# Mutating a minibinder against a translation elongation factor-like protein

The target was a translation elongation factor-like protein from unclassified Elusimicrobiota.

Target sequence: MTTKKDKNDANKKAGKPAGDLPRTPIADITPEQQIVGATFLGKVSHYFSHLHVFGVPLEAPLAVGDTIRVKGHTTDLTQKVEHMQVDHLSVQSAAPGETAAVQVADKVRPGDAVYKV

Starting binder: NEEEEFEKQSPIAKDLIQFFFYVVRTKLKRGKAKRKEVLYRFNRAVEKNKDRLSESDIRFLKRRAKRLV

The predicted pose of the binder on its target:
């Protein structure tokens, strides 16, 4: 499943066909936007690099054990939610309207999109 | 001044107080918790990280957190 907004990494050169078959509109997918079937959780509001957490005001439910993908211009990571907090308390789940601080294995940047996959 | 004091602290202390400020603004503004509860949770977060904090960091964190609530 591909959106037209995702095309630009193939970069106008049509000489690199995807897969074994001819593909006309190939690079309409960026890594930042290609998450088929995923639920959008929100955007990273803050990254606390020395605490290894990022904050996300949630637009959909999130629980420990869910798998998330964080995508931005320079960011693409996928991980299981091993720990998260709401208001400095460790929680097992968080609801839309809450801001979760989610433990993350690598750097993310404010504005990166967060998906439940 | 307050900005100079903040800048002297270790990076993890800066992260802790900035995360606390965010919690205070979102929690207290929405009436979801009492000031004493928020401060207690923060003090526990400081203890959890104390191996990475200097004595100066700890004094700063406790004083600044009380002022913010």
């Amino acid at each position: 499943m591909t959106t037209k907004k995702d095309k630009n990494d193939a970069n106008k050169k049509a000489g690199k066909p995807a897969g074994d078959l001819p593909r006309t509109p190939i690079a309409d997918i960026t890594p930042e936007q290609q998450i088929v079937g995923a639920t959008f959780l929100g955007k990273v509001s803050h990254y606390f690099s020395h605490l290894h957490v990022f904050g996300v005001p949630l637009e959909a439910p999130l629980a420990v054990g869910d798998t998330i993908r964080v995508k931005g211009h320079t960011t693409d990571l996928t991980q299981k939610v091993e720990h998260m907090q709401v208001d400095h308390l460790s929680v097992q789940s968080a609801a839309p309207g809450e801001t979760a601080a989610v433990q993350v294995a690598d750097k993310v940047r404010p504005g990166d999109a967060v998906y439940k996959v | 001044n307050e900005e100079e004091e903040f800048e002297k602290q270790s990076p993890i202390a800066k992260d802790l107080i900035q995360f606390f400020f965010y919690v205070v603004r979102t929690k207290l503004k929405r009436g979801k918790a009492k000031r004493k509860e928020v401060l207690y949770r923060f003090n526990r977060a400081v203890e959890k990280n104390k191996d990475r904090l200097s004595e100066s960091d700890i004094r700063f964190l406790k004083r600044r957190a009380k002022r913010l609530v």

All structures and binding outcomes here are computed predictions, with no experimental affinity measurements behind them.

## Contacts with target L51 and H88

Step 1 made two mutations, I12→V in binder helix 2 and A45→T in helix 3. I12 had rested against target L51, and A45 against target H88. Introducing the pair greatly raised the predicted affinity, and both were carried forward.

V12 only grazed target H50 and L51, and T45 only grazed H88. The new contacts appeared elsewhere: binder Y22 hydrogen-bonded to target S45 and lay against F48, while binder R41 hydrogen-bonded to the backbone of target D87. The binder may have settled into a better seat, though neither mutation could be credited alone.

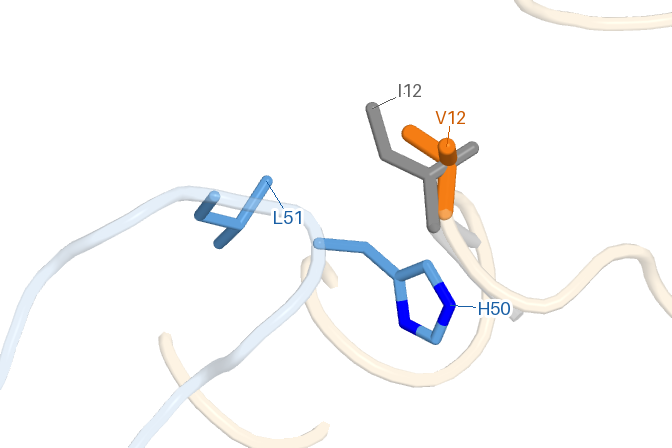
I12→V beside target H50 and L51, with the old side chain in gray, the new one in orange and target residues in blue. The close-ups each come from a single predicted structure, whose polar contacts are dashed; the text follows the consensus of the predictions, so the two can differ.

Step 2 combined P11→S and F19→Y in helix 2. P11 had touched target H50, and F19 had sat among target F48, L51, H88 and A101. The variant's modelled interaction was weaker than that of the best design so far, and it was set aside.

Both positions kept their neighbors, and Y19 added a hydrogen bond to target Q85. That bond may not have repaid the cost of moving a hydroxyl out of water into a largely nonpolar site. Losing the rigid proline could also have mattered.

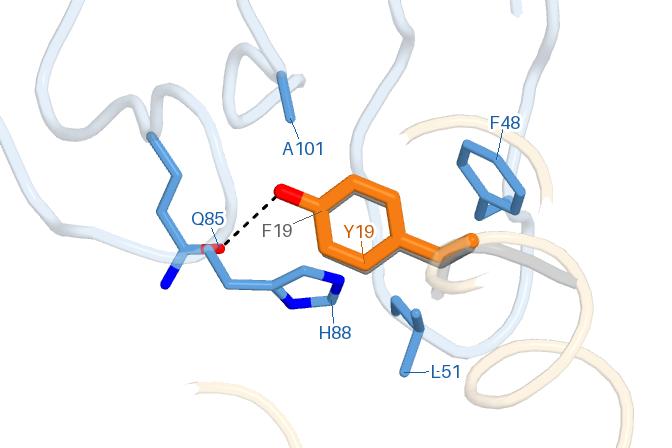
F19→Y among target F48, L51, Q85, H88 and A101.

Step 3 paired F42→W in helix 3 with R52→M in the following loop. F42 had brushed target H88, and R52 had hydrogen-bonded to the backbone of target H50. With the best design so far as the baseline, predicted affinity fell sharply.

The variant had no reliable bound structure, so its contacts could not be read. Methionine cannot donate arginine's side-chain hydrogen bond, and tryptophan may have been too bulky for its place.

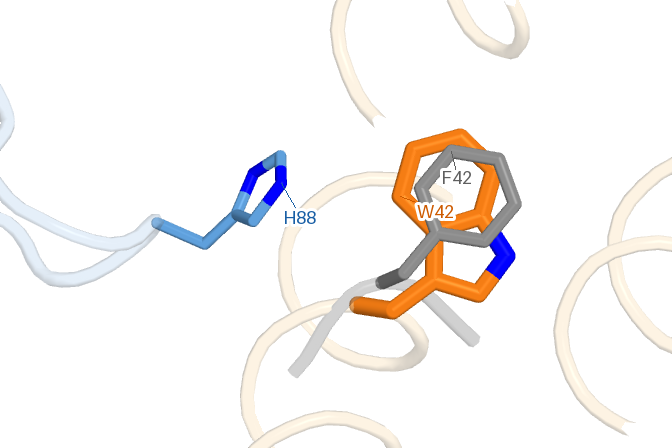
F42→W near target H88.

## Helix 2 across the target's strands and loops

Step 4 brought in P11→A, L16→M, Y22→L and R41→K. P11 and L16 had touched target H50 and L51, respectively. Y22 had hydrogen-bonded to target S45 while covering H46, F48, G55 and T99, and R41 had bonded to the D87 backbone while lying along H88 and L89. Introducing all four lowered the computed affinity by a wide margin.

No dependable placement emerged. Leucine lacks both the broad ring and the hydroxyl of Y22, making it a plausible culprit, although any of the four could have contributed.

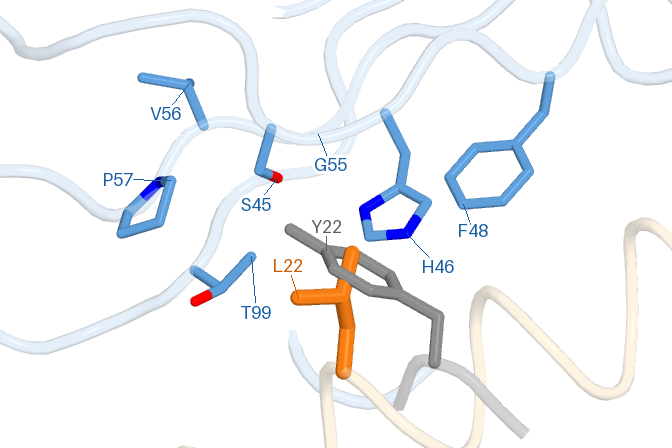
Y22→L beside target S45, H46, F48, G55 and T99.

Step 5 tried Y22→P with K27→L. Y22 had covered the target strands around S45 and F48, while K27, in the loop after helix 2, had formed a salt bridge with target D87. The predicted interaction lost a great deal of strength against the best design so far.

The binding geometry was left uncertain. Proline lacks the backbone NH that a helix needs for hydrogen bonding, so it may have distorted helix 2 as well as removing the ring. Leucine could not pair with the aspartate.

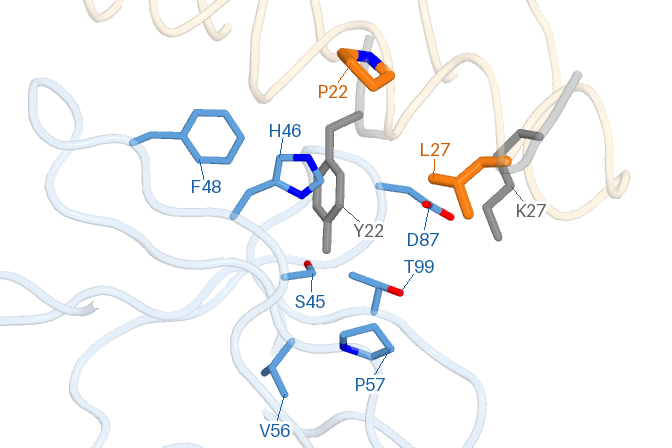
Y22→P and K27→L, overlaid on the earlier pose, near target S45, H46, F48, T99 and D87.

Step 6 combined F19→K and V23→P, one helical turn apart. F19 had occupied the site between target F48, L51, H88 and A101, and V23 had leaned on D87 and H88. Relative to the best design so far, the pair cut the expected affinity steeply.

The model found no convincing way to seat this variant. A charge in a largely nonpolar site and a proline within a helix are both usually costly, and either might have been enough.

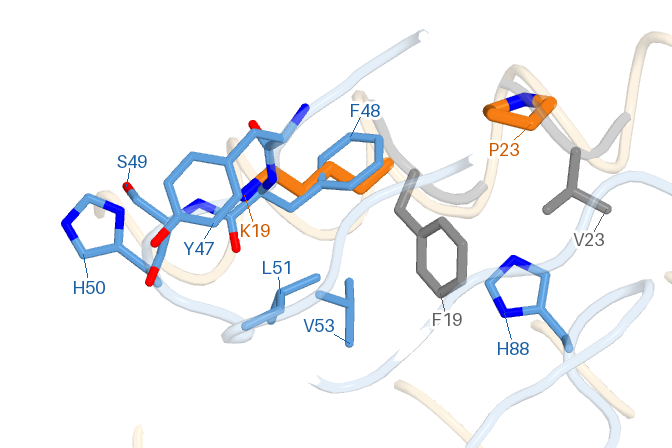
F19→K and V23→P, overlaid on the earlier pose, with target F48, L51, V53 and H88.

Step 7 made V12→Q and D15→E. V12 had lightly touched target H50 and L51. D15 had nestled against target F48, H50 and L51, hydrogen-bonding to the backbone of S49 and H50 and also to the H50 side chain. Introducing these mutations greatly lowered the predicted affinity.

No trustworthy complex was obtained. Glutamate keeps the charge but adds a methylene, which may have pushed the carboxylate out of register with the target loop. The effect of Q12 could not be separated out.

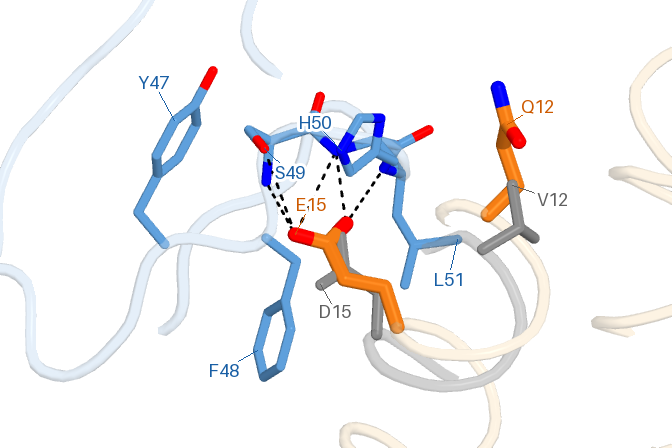
D15→E and V12→Q beside the target segment from Y47 to L51.

Step 8 combined D15→N, V23→A, K27→A and F42→L. D15 had gripped the target's S49–H50 backbone, V23 had touched target D87 and H88, K27 had paired with D87, and F42 had brushed H88. The modelled interaction was far weaker than that of the best design so far.

The variant's position on the target was unresolved. Asparagine matches aspartate in size but replaces an accepting oxygen with a donor, probably a poorer match for backbone NH groups. The other three mutations all trimmed side chains near D87 and H88, so the loss may have been shared.

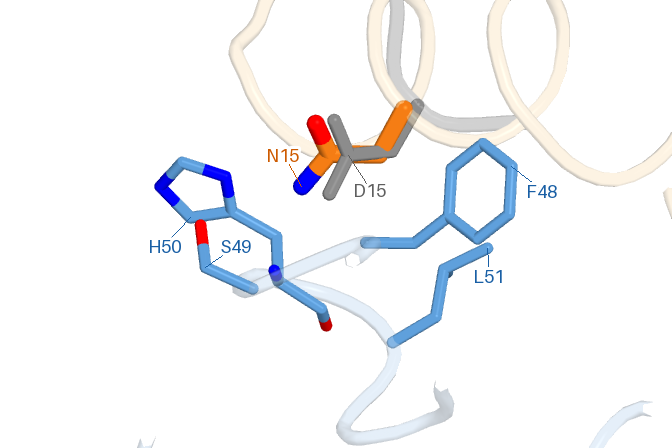
D15→N, overlaid on the earlier pose, beside target F48, S49, H50 and L51.

Step 9 paired V12→Q with Y22→N. V12 had made only slight contact with target H50 and L51, whereas Y22 had spread across the strands and bonded to S45. Against the best design so far, predicted affinity dropped a long way.

Again no bound arrangement was credible. Asparagine can form hydrogen bonds, but it probably lacked the reach and surface to stand in for tyrosine. Q12, shared with step 7, remained a suspect too.

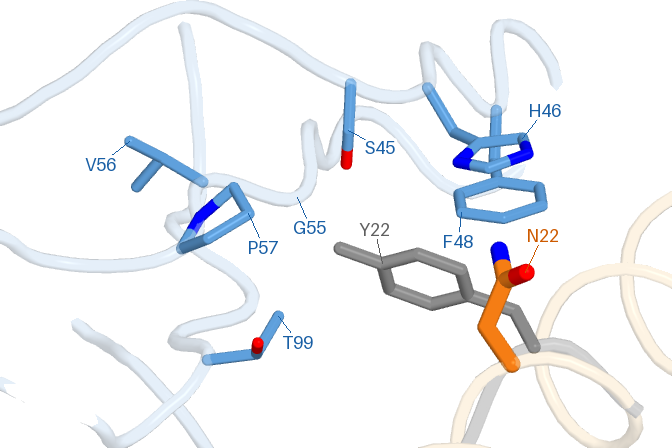
Y22→N, overlaid on the earlier pose, near target S45, H46, F48, G55 and T99.

## Helix 3 and the two target loops

Step 10 made V38→I and N49→Y in helix 3, where neither original residue had kept a steady contact with the target. Introducing them raised the predicted affinity, and both joined the best design so far.

I38 now reached target D87, and Y49 lay against target L51. The larger side chains seem to have extended the interface onto both loops, with the tyrosine ring offering a suitable nonpolar face to the leucine. Their separate contributions were unknown.

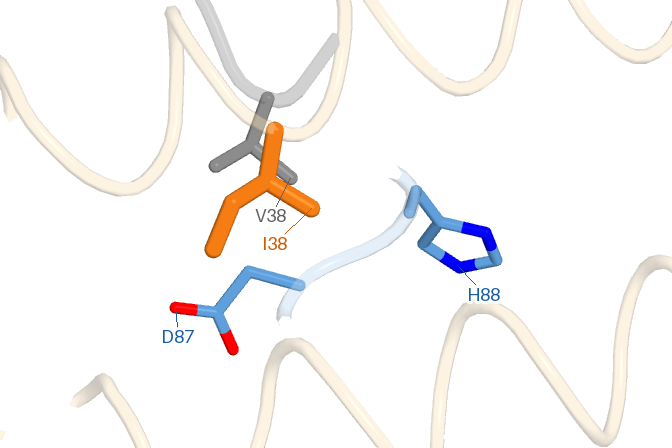
V38→I beside target D87 and H88.

Step 11 returned to helix 2 with D15→F and Q18→M. D15 had held its hydrogen bonds to target S49 and H50, and Q18 had just brushed target F48. The computed interaction lost much of its strength against the best design so far.

The variant could not be placed with confidence. Although target F48 and L51 are hydrophobic, position 15 also faced polar backbone groups, which a phenyl ring would probably cover without satisfying.

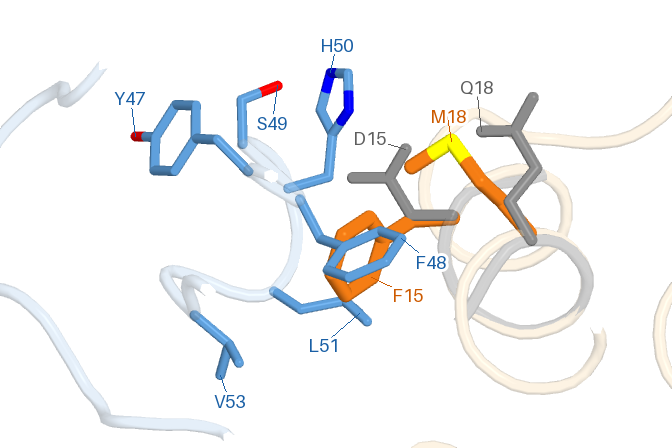
D15→F and Q18→M, overlaid on the earlier pose, near target F48, S49, H50 and L51.

Step 12 tried K34→L and R41→Q in helix 3. K34 had formed a salt bridge with target D87, and R41 had bonded to that residue's backbone while resting on H88 and L89. With the best design so far as the baseline, the pair lowered the predicted affinity and was not kept.

L34 made no lasting contact. Q41 still lay on target H88 and L89 but lacked the backbone hydrogen bond. Losing both polar links to D87 offered a likely explanation, without showing which mattered more.

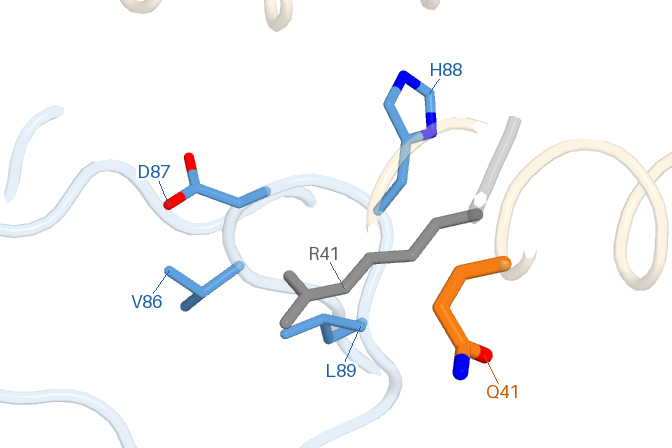
R41→Q beside target V86, D87, H88 and L89.

Step 13 combined D15→F with F20→M. D15 had bonded to the target's S49–H50 turn, and F20 had made glancing contact with target H88. Introducing the pair severely reduced the expected affinity.

No reliable pose resulted. F15 had now fared badly with two different partners, strengthening the inference that the aspartate's hydrogen bonds were important.

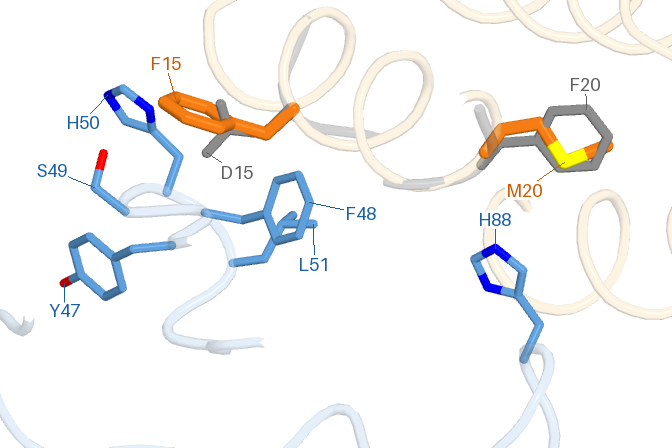
D15→F and F20→M, overlaid on the earlier pose, with target F48, S49, H50, L51 and H88.

Step 14 made two conservative mutations, L16→M and K27→R. L16 had rested on target L51, and K27 had paired with target D87. The predicted interaction was weaker than that of the best design so far.

M16 still touched L51, but R27 held no steady contact despite keeping the positive charge. The missing salt bridge may have contributed, as may the replacement of leucine with a more flexible side chain.

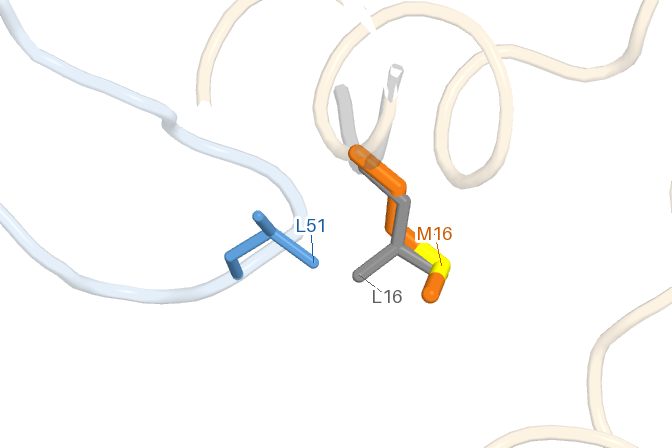
L16→M against target L51.

## Around target D87, H88 and the neighboring strands

Step 15 paired V24→L in helix 2 with R41→N in helix 3. V24 had no consistent target contact, while R41 had bonded to the target's D87 backbone and touched H88 and L89. Compared with the best design so far, predicted affinity rose, and both mutations were carried forward.

L24 stayed off the target, and N41 preserved the arginine's contacts. Target H88 gained two hydrogen bonds, one from its backbone to binder T45 and one to the backbone of binder F19. The short asparagine may have allowed a closer fit while keeping the bond that Q41 had lost, though L24 could have helped indirectly.

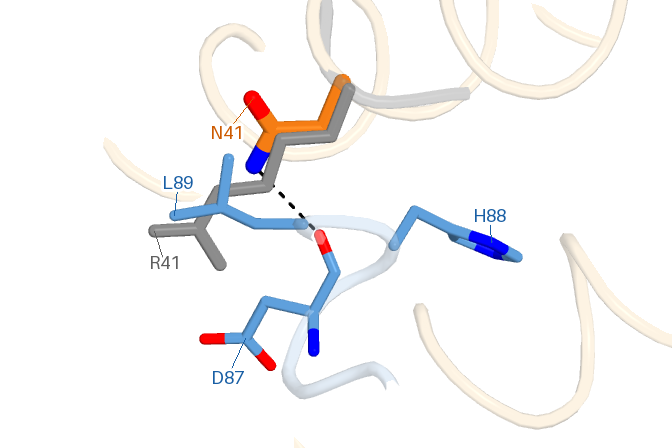
R41→N beside target D87, H88 and L89, with the old binder overlaid on the new pose.

Step 16 combined L16→I, Y22→I, I38→L and R52→F. L16 had touched target L51 and I38 target D87, while Y22 had covered the strands and bonded to S45, and R52 had bonded to the H50 backbone. Introducing these four greatly lowered the modelled affinity.

I16 kept its contact, but I22 retained only target H46 and F48, and neither L38 nor F52 stayed in touch with the target. Binder F19 lost its contact with L51 and its backbone bond to H88, and binder K34 lost its salt bridge. New contacts between binder T45 and target H88 apparently could not offset such widespread loosening.

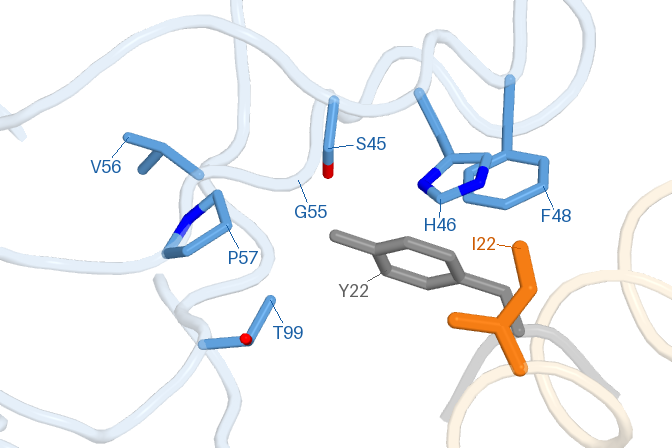
Y22→I beside target S45, H46, F48, G55 and T99.

Step 17 made V12→T and Y22→L. V12 had skimmed target H50 and L51, and Y22 had spanned the patch from S45 to T99. The predicted interaction fell far short of that of the best design so far.

The complex was too uncertain to yield contacts. Every variant lacking Y22 had done much worse, suggesting a need for both its ring and its hydroxyl, although it was never mutated alone. A polar residue at position 12 may have added to the loss.

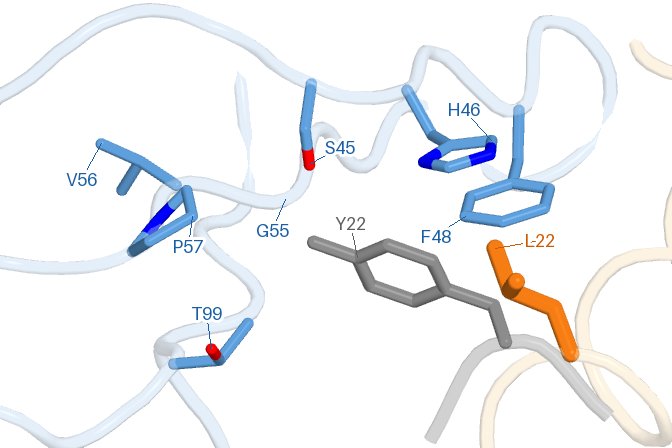
Y22→L, overlaid on the earlier pose, near target S45, H46, F48, G55 and T99.

Step 18 brought in E3→L, K14→Q, V23→T and K34→E. E3, in helix 1, and K14, in helix 2, had no steady target contacts. V23 had leaned on target D87 and H88, and K34 had formed a salt bridge with D87. With the best design so far as the baseline, the set raised the predicted affinity and was kept.

L3 and Q14 remained off the interface. T23, close to valine in shape, kept its neighbors and added a hydrogen bond to target H88. Binder T26 now touched target T99, and binder R30 paired with D87. However, the K27 salt bridge and the F19 backbone bond disappeared, and E34 placed a negative charge near D87. The new contacts may have outweighed these costs, but nothing showed that the charge reversal itself helped.

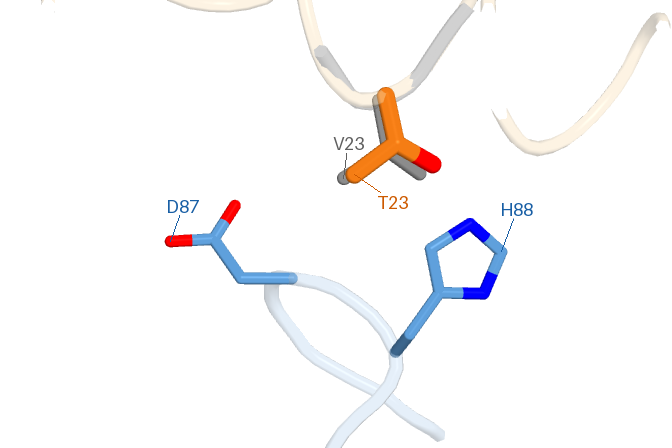
V23→T beside target D87 and H88.

## The whole interface

The design from step 18 was the best overall, with a confidently modelled interface and far stronger predicted binding than the start. It carried E3→L, I12→V, K14→Q, V23→T, V24→L, K34→E, V38→I, R41→N, A45→T and N49→Y.

Final binder: NELEEFEKQSPVAQDLIQFFFYTLRTKLKRGKAERKEILYNFNRTVEKYKDRLSESDIRFLKRRAKRLV

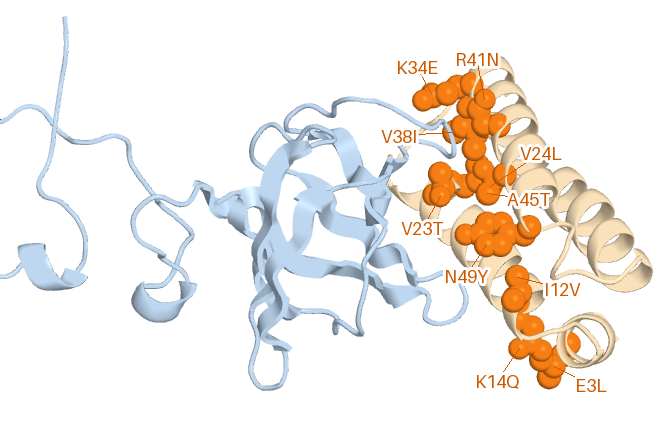
The final complex, with the target in pale blue, the binder in pale orange and side chains that differ from the start as orange spheres.

Because mutations always came in groups, the preferences at single positions remain inferences. On helix 2, the predictions favored a short carboxylate, D15, against the target's S49–H50 backbone, a nonpolar ring, F19, among target F48, L51, H88 and A101, and a tyrosine, Y22, covering the strands and bonding to S45. Around the target's H50–L51 loop, they favored keeping binder P11, L16 and the hydrogen bond donor R52, along with a small nonpolar V12 and an aromatic Y49.

Along target D87 to L89, the favored design used the compact polar side chains T23, N41 and T45 for hydrogen bonds, with I38 and F42 for packing. A positive partner for target D87 persisted, but it shifted from binder K27 and K34 to R30, so no particular salt bridge appeared indispensable.

The predictions argued against proline within the body of helix 2, a charge or hydroxyl at binder position 19, polar residues at 12, nonpolar residues at 52, and any of the replacements tried for D15 or Y22, even those as similar as glutamate or asparagine for the aspartate.